# Study Guide: A Nanobody Against the Thioesterase YigI

The target is YigI, a bacterial medium/long-chain acyl-CoA thioesterase.

Target sequence: MMVNEQFEMGRKALRAQAFSQLVGAELIAFDSGHVTLEIPIRDALLQQNGFVHGGVLSYAADNALTFVGGSVLGPNVLTSEYKINYLKPGIGDRLVAYGSVVYAGKRQAVCRCDVYVIAEDKADALCATAQGTIVTFESGGADTQAH

Starting nanobody, the first working design, with residues numbered sequentially along each chain: QVQLVESGGGLVQAGGSLRLSCAVSGRTDNILASGWFRQAPGKEREFVATISWDGSYTLYADSVKGRFTISRDTAKNMVFLQMNSLKIEDTALYYCAVAEPGKGYTVKYEEQADYWGQGTQVTVSS

The predicted pose of the binder on its target:
Amino acid sequence: MMVNEQFEMGRKALRAQAFSQLVGAELIAFDSGHVTLEIPIRDALLQQNGFVHGGVLSYAADNALTFVGGSVLGPNVLTSEYKINYLKPGIGDRLVAYGSVVYAGKRQAVCRCDVYVIAEDKADALCATAQGTIVTFESGGADTQAH
Amino acid sequence: QVQLVESGGGLVQAGGSLRLSCAVSGRTDNILASGWFRQAPGKEREFVATISWDGSYTLYADSVKGRFTISRDTAKNMVFLQMNSLKIEDTALYYCAVAEPGKGYTVKYEEQADYWGQGTQVTVSS
């Protein structure tokens, strides 16, 4: 009954991303400082040895970092940089990308994302972890600073 | 550190219901998963149910599906286990467990848990 307006706006934003629809990502949770994305694993997402493709893991982390950064900074954000570590093969039924905030300033946030693979009949595995910097940008005014 | 305190156990007739509660306190901003396990006398501790900390994913042991419901109150850092249609076989010490990031998004196996409560006794009589 009670619907979080931030969650519904996040769902709409995710569904407007054509690539997210191709991958099959769904927004599961989204509020200030927290995001969860879910991706059902299907054959199209696998690499040649039957594991989830590293690009899919990277997509999940990248999008989760941007969403969770936006949850504390506002919608006008850009990814400045991030790094990902691939830890274990993605074998299972679905991926869950869990994003959180490490530090929130006025114009930037440092965020992290852990990507798990889940299967009913075994322990979850941490497939990848990432950290990145999300920054705000000013619309309308040209950035006159050389950076 | 994280502390867990279970409550709501007791004596109940077969066919009855109980609701277990687990209050989670301390540094709760880094919890990813929670769950319930149980240990009957002379047996190993076994999985009962798990719920991700964001509430989005649940999983139940086959022996309790359809009878037990796990849930969370995210505002109060509480985990609940609603137990309906209780059977004598459900008699056990019930433990709440939580996990931090790294070992999983759910807690289905003991090795995934980082913190445990002391347990609350449920006794089902005929």

Every structure and outcome below is computed by a structure prediction model; none has been tested at the bench.

## The End of CDR3 and the CDR1 Loop

Problem: How would you characterise the predicted impact of Gln112Arg, near the end of the binder's CDR3, on the bound state?

Solution: The bound state is predicted to be destabilised. In the working design, Gln112 rests against the target's Ala123, a small loop residue. With Arg112 the model settles on no trustworthy placement, so there are no new contacts to read. A likely reason is that a long, charged side chain suits small Ala123 poorly. The working design is unchanged.

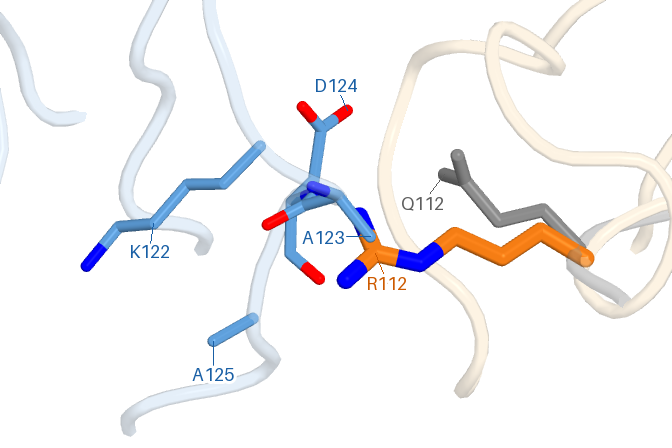
Close-up of Gln112Arg with the target's Lys122, Ala123, Asp124 and Ala125; the old side chain is gray, the new one orange and the target blue. These views use one predicted model apiece and draw its polar contacts as dashes; only those that persist from model to model count as bonds in the text.

Problem: What is the predicted binding outcome of Leu32Thr + Gly104Tyr, one change in CDR1 and one in CDR3?

Solution: A reduction, by prediction. Leu32 lies against the target's Tyr98 and Tyr116, while Gly104 only grazes Tyr116 and Asp124. The variant has no reliable predicted pose. Threonine is smaller and more polar than leucine, which may suit two aromatic rings less well, but the changes came together and the blame cannot be divided. Neither is kept.

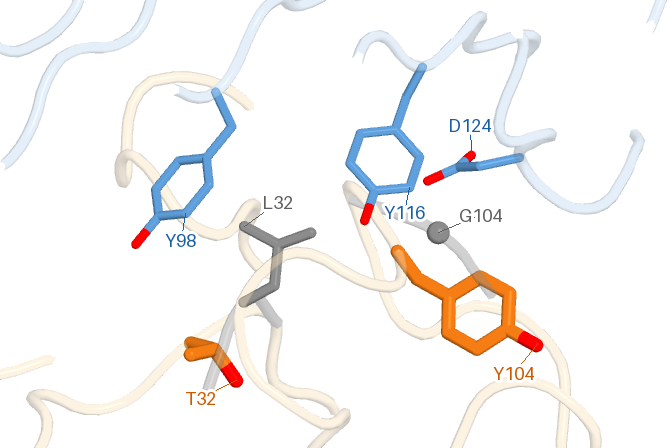
Close-up of Leu32Thr and Gly104Tyr, laid onto the earlier pose, with the target's Tyr98, Tyr116 and Asp124.

## CDR2 and Its Border With CDR3

Problem: Say whether Leu59Tyr, in CDR2, raises predicted binding.

Solution: It does, and by a large margin in the predictions. Leu59 touches only the target's Glu120; Tyr59 keeps that contact and adds Ile118. Nearby, the binder's Trp53 now meets His34 and Tyr98, and its Tyr57 hydrogen-bonds to Glu38. In exchange, Asp54 loses its hydrogen bond to Thr36 and Ser56 its packing on Ile28. Tyrosine's larger aromatic surface probably helps it span both neighbours. Leu59Tyr is carried forward.

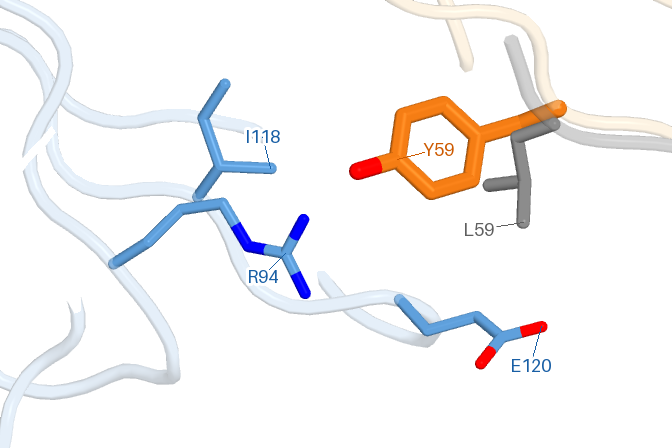
Close-up of Leu59Tyr with the target's Arg94, Ile118 and Glu120.

Problem: Is the Ser56Ala + Gly102Tyr variant, changed in CDR2 and CDR3, worse at predicted binding than the working design?

Solution: Yes, it is predicted to be worse. Residue 56 sits at the edge of the target's Ile28 before and after. Gly102 gives up its backbone hydrogen bond to Tyr116, and Tyr102 lies loosely near Leu126 instead. The binder's Pro101 picks up a backbone bond to Tyr116, but Leu32 loses its packing on Tyr98 and Tyr116. Tyrosine's bulk may disturb this spot, though the pair was not separated here. Both changes are dropped.

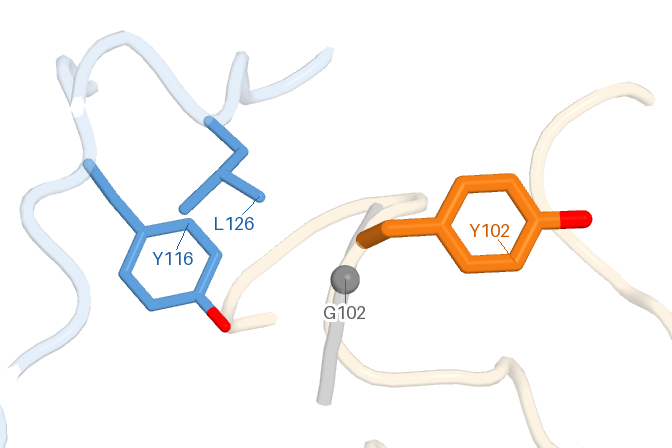
Close-up of Gly102Tyr with the target's Tyr116 and Leu126.

Problem: Does the Ala33Gly + Tyr105Pro variant, changed in CDR1 and CDR3, bind the target less well than the working design in the predictions?

Solution: No, it is predicted to bind better. Residue 33 has no steady contact with the target in either version. Tyr105 packs on Thr36, Val96, Tyr98 and Tyr116, with hydrogen bonds to Thr36 and, through its backbone, Asp124. Pro105 gives up those bonds and packs on Tyr98, Tyr116, Ile118 and Asp124. The binder's Trp53 also loses its contacts with His34 and Tyr98. The contacts alone do not explain the gain, and neither change can claim it. Both are carried forward.

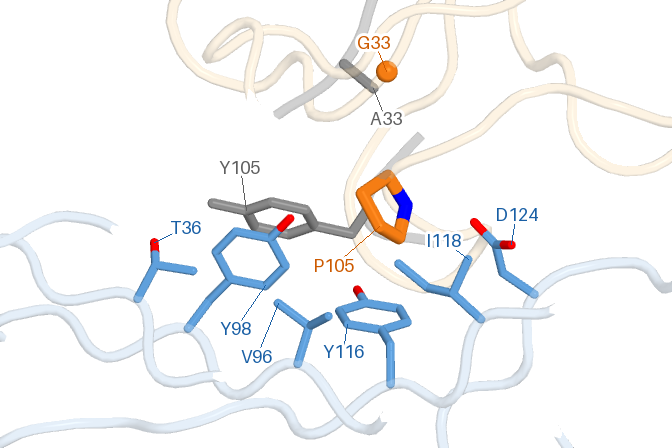
Close-up of Tyr105Pro and Ala33Gly with the target's Thr36, Val96, Tyr98, Tyr116, Ile118 and Asp124.

Problem: How would Asp54Glu + Tyr57Arg, both in CDR2, change the binder's predicted engagement with the target?

Solution: It weakens engagement severely, according to the model. Tyr57 hydrogen-bonds to the target's Glu38 and packs on Glu38, Arg94, Val96 and Ile118. Arg57 forms a salt bridge with Glu38 but sits close to the like-charged Arg94 and loses Val96. Glu54 gains contacts with Ile28 and Tyr98, yet lies near the like-charged Glu38. These two repulsions may outweigh the new attraction. Neither change is kept, and their effects remain tangled.

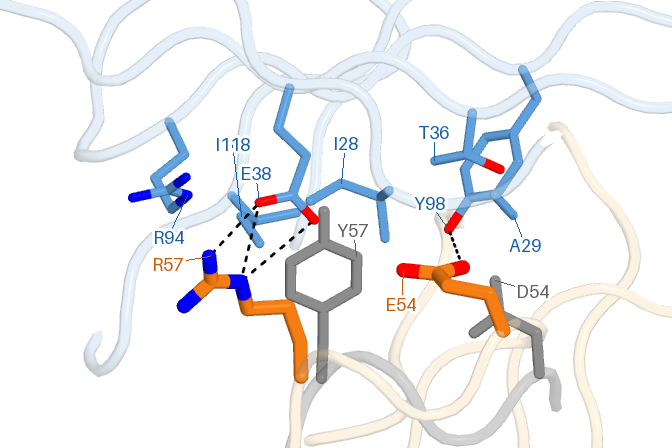
Close-up of Tyr57Arg and Asp54Glu with the target's Ile28, Ala29, Thr36, Glu38, Arg94, Tyr98 and Ile118.

## The Centre of CDR3

Problem: How would you characterise the predicted impact of Pro105Arg + Thr106Val on the bound state?

Solution: The bound state is predicted to be strongly destabilised. Pro105 packs on the target's Tyr98, Tyr116, Ile118 and Asp124, and Thr106 hydrogen-bonds to Asp124 through both side chain and backbone. No dependable pose emerges for the variant. Valine cannot replace threonine's side-chain hydrogen bond, a plausible part of the loss, but Arg105 arrives at the same time. The working design keeps Pro105 and Thr106.

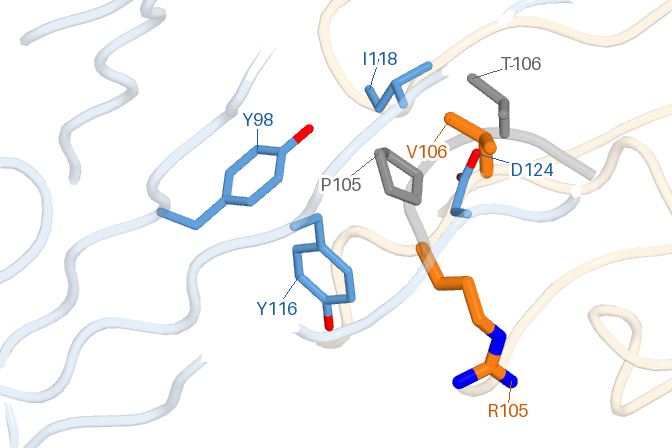
Close-up of Pro105Arg and Thr106Val, laid onto the earlier pose, with the target's Tyr98, Tyr116, Ile118 and Asp124.

Problem: What is the predicted binding outcome of Gly102Pro + Lys108Tyr?

Solution: A reduction, and a large one in the predictions. Gly102 holds the target's Tyr116 by a backbone hydrogen bond. Lys108 forms a salt bridge with Asp124, hydrogen-bonds to the backbone of Ala119 and Lys122, and packs on Glu120. The model cannot place the variant with confidence. Tyrosine has no positive charge to offer Asp124, which probably hurts, though Gly102Pro may contribute too. Both changes are set aside.

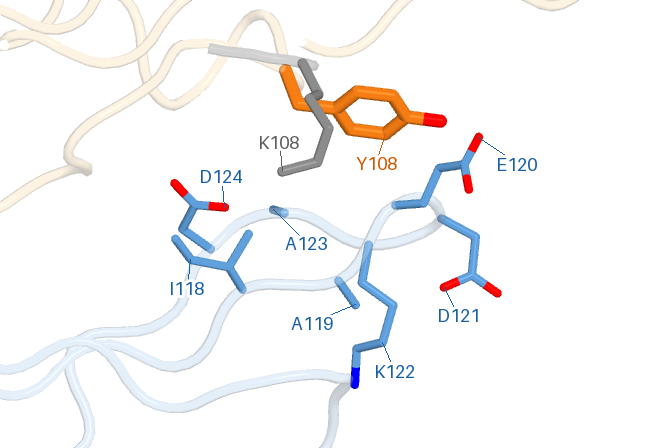
Close-up of Lys108Tyr, laid onto the earlier pose, with the target's Ile118, Ala119, Glu120, Asp121, Lys122, Ala123 and Asp124.

Problem: Say whether Gly104Arg + Tyr109Phe raises predicted binding.

Solution: It doesn't; the model expects binding to fall sharply. Gly104 makes only slight contact with the target's Tyr116 and Asp124. Tyr109 hydrogen-bonds to the backbone of Asp121 and packs on Lys122 and Ala123. The variant's pose is too uncertain to interpret. Phenylalanine keeps the ring but lacks the hydroxyl, so losing that hydrogen bond is one possible cause. The working design stays as it was.

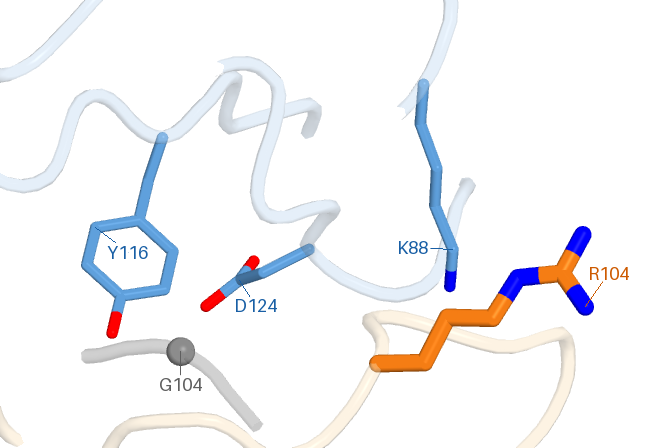
Close-up of Gly104Arg, laid onto the earlier pose, with the target's Lys88, Tyr116 and Asp124.

## CDR2 Beside the Target's Strands

Problem: Is the Ser52Thr + Asp54Glu variant worse at predicted binding than the working design?

Solution: No, it is predicted to be better. Ser52 has no steady target contact, and Thr52 just reaches Ile118. Asp54 lies at the margin of Thr36 and Tyr98, whereas Glu54 packs on Ile28 and Thr36 and hydrogen-bonds to Thr36. The binder's Ser56 now bonds to Glu38, replacing Tyr57 in that role, and Tyr59 bonds to the backbone of Glu120. Glutamate's extra length may explain its added contacts, but the gain belongs to the pair. Both changes are carried forward.

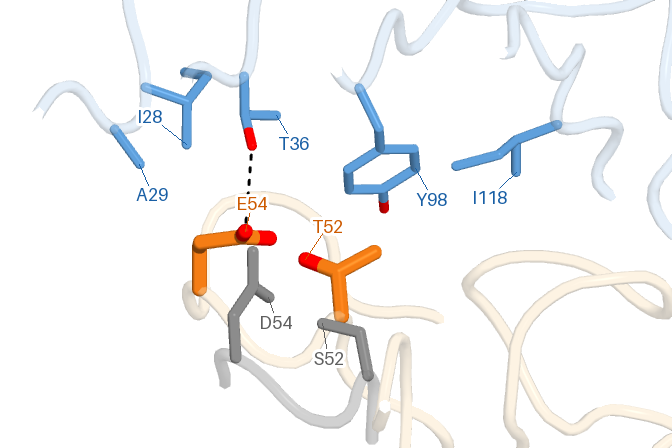
Close-up of Asp54Glu and Ser52Thr with the target's Ile28, Ala29, Thr36, Tyr98 and Ile118.

## The Three Loops Together

Problem: Does the Leu32Ile + Tyr109Asn variant, changed in CDR1 and CDR3, bind the target less well than the working design in the predictions?

Solution: Yes, less well, by prediction. Ile32 still packs on the target's Tyr98 and Tyr116, as Leu32 does. Tyr109, however, loses its hydrogen bond to the backbone of Asp121 and its packing on Lys122; Asn109 only skims Ala123. The smaller, non-aromatic side chain is the likelier culprit, though the changes were not tried apart. Neither is kept.

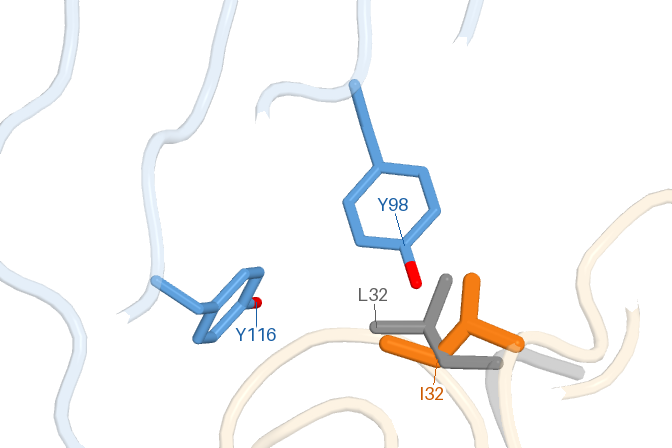
Close-up of Leu32Ile with the target's Tyr98 and Tyr116.

Problem: How would Thr106Ser, in CDR3, change the binder's predicted engagement with the target?

Solution: It weakens engagement, the model suggests. Ser106 keeps both hydrogen bonds to the target's Asp124, from side chain and backbone, but loses Thr106's packing on Ile118 and Asp124. Serine lacks threonine's methyl group, which fits that loss. Thr106 stays in the working design.

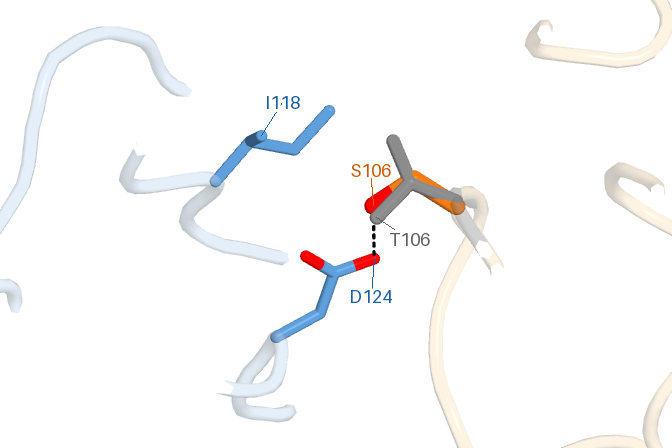
Close-up of Thr106Ser with the target's Ile118 and Asp124.

Problem: How would you characterise the predicted impact of Tyr59His + Lys103Trp, in CDR2 and CDR3, on the bound state?

Solution: The bound state is predicted to be destabilised. His59 keeps Tyr59's contacts with the target's Glu120, including the hydrogen bond to its backbone. Trp103 even gains packing on Ala123 and a backbone-to-backbone hydrogen bond with Ala125. The contacts therefore do not explain the decline. Both changes are left out.

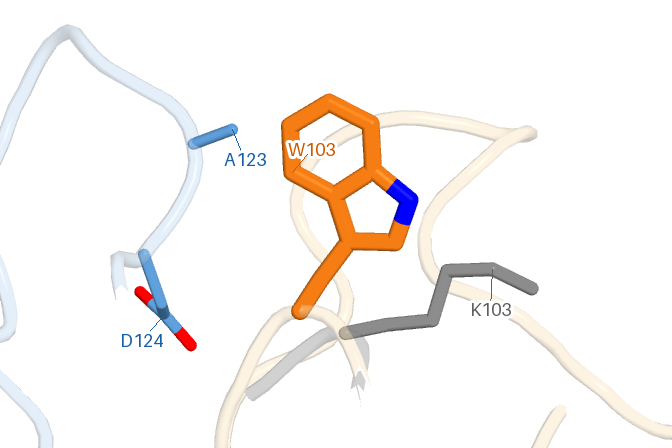
Close-up of Lys103Trp with the target's Ala123 and Asp124.

Problem: What is the predicted binding outcome of Gly102Tyr, now made alone?

Solution: A reduction, predicted to be large. Gly102 contributes its backbone hydrogen bond to the target's Tyr116, and the variant yields no convincing pose. With no partner change, the loss can be laid to Tyr102 itself; its bulk, where glycine has no side chain, is the probable reason. Gly102 is retained.

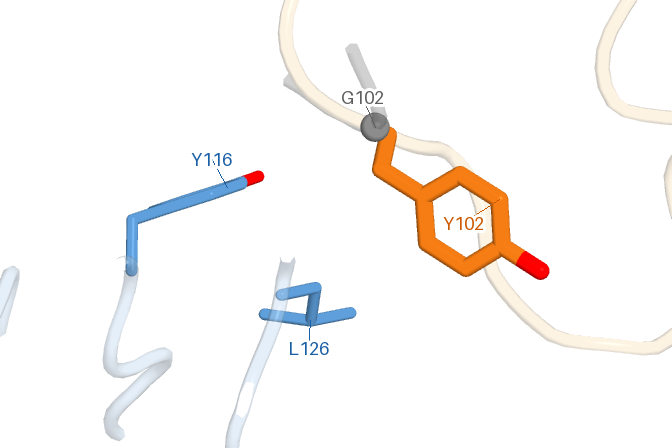
Close-up of Gly102Tyr, laid onto the earlier pose, with the target's Tyr116 and Leu126.

Problem: Say whether Leu32Thr + Gly102Met, in CDR1 and CDR3, raises predicted binding.

Solution: It doesn't; the prediction is a steep drop. Leu32's packing on the target's Tyr98 and Tyr116 and Gly102's backbone bond to Tyr116 are both put at risk, and the model offers no firm pose. Methionine, like tyrosine, brings bulk to position 102, a plausible cause, but Leu32Thr may share the blame. The working design stands.

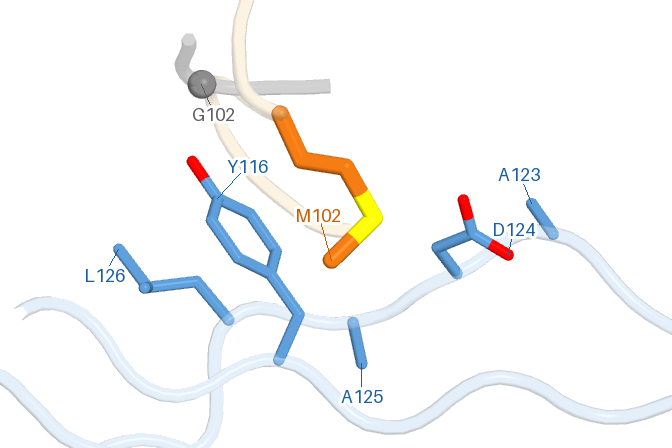
Close-up of Gly102Met, laid onto the earlier pose, with the target's Tyr116, Ala123, Asp124, Ala125 and Leu126.

## What This Target Wants From a Binder

The best design overall is the one carrying Leu59Tyr, Ala33Gly, Tyr105Pro, Ser52Thr and Asp54Glu, predicted to bind far better than the start.

Final design: QVQLVESGGGLVQAGGSLRLSCAVSGRTDNILGSGWFRQAPGKEREFVATITWEGSYTYYADSVKGRFTISRDTAKNMVFLQMNSLKIEDTALYYCAVAEPGKGPTVKYEEQADYWGQGTQVTVSS

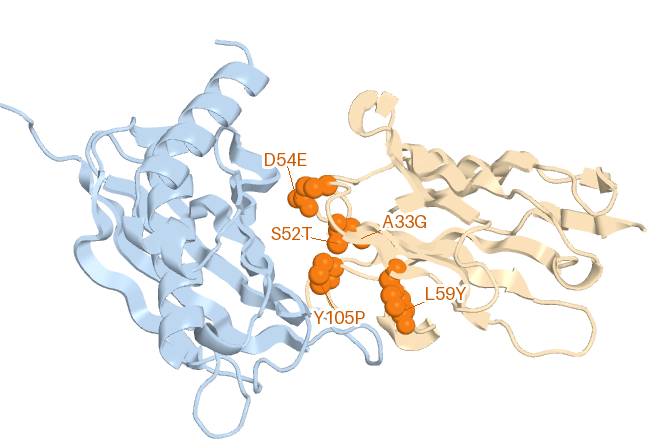
The whole final complex, with the target pale blue, the binder pale orange and the side chains that differ from the start shown as orange spheres.

On the target's strands, the predictions favor a nonpolar side chain at binder position 32, against Tyr98 and Tyr116, and tyrosine at 59, beside Glu120. Glutamate at 54 reaches Ile28 and Thr36, but it fared well only alongside Ser52Thr and badly alongside Tyr57Arg. Proline at 105 suits the Tyr98, Tyr116 and Ile118 patch, though its benefit was never separated from Ala33Gly.

At the target's 119–124 loop, they favor threonine at 106, which supplies both hydrogen bonding and packing, and a positive charge at 108 to meet Asp124. Tyrosine at 109 appears to need both its ring and its hydroxyl, though its replacements were never tested alone.

The clearest warning is to leave Gly102 small: every larger residue tried there came out worse, once with no other change. The predictions also caution against arginine at 112, and, less certainly, at 57, where Arg94 is near.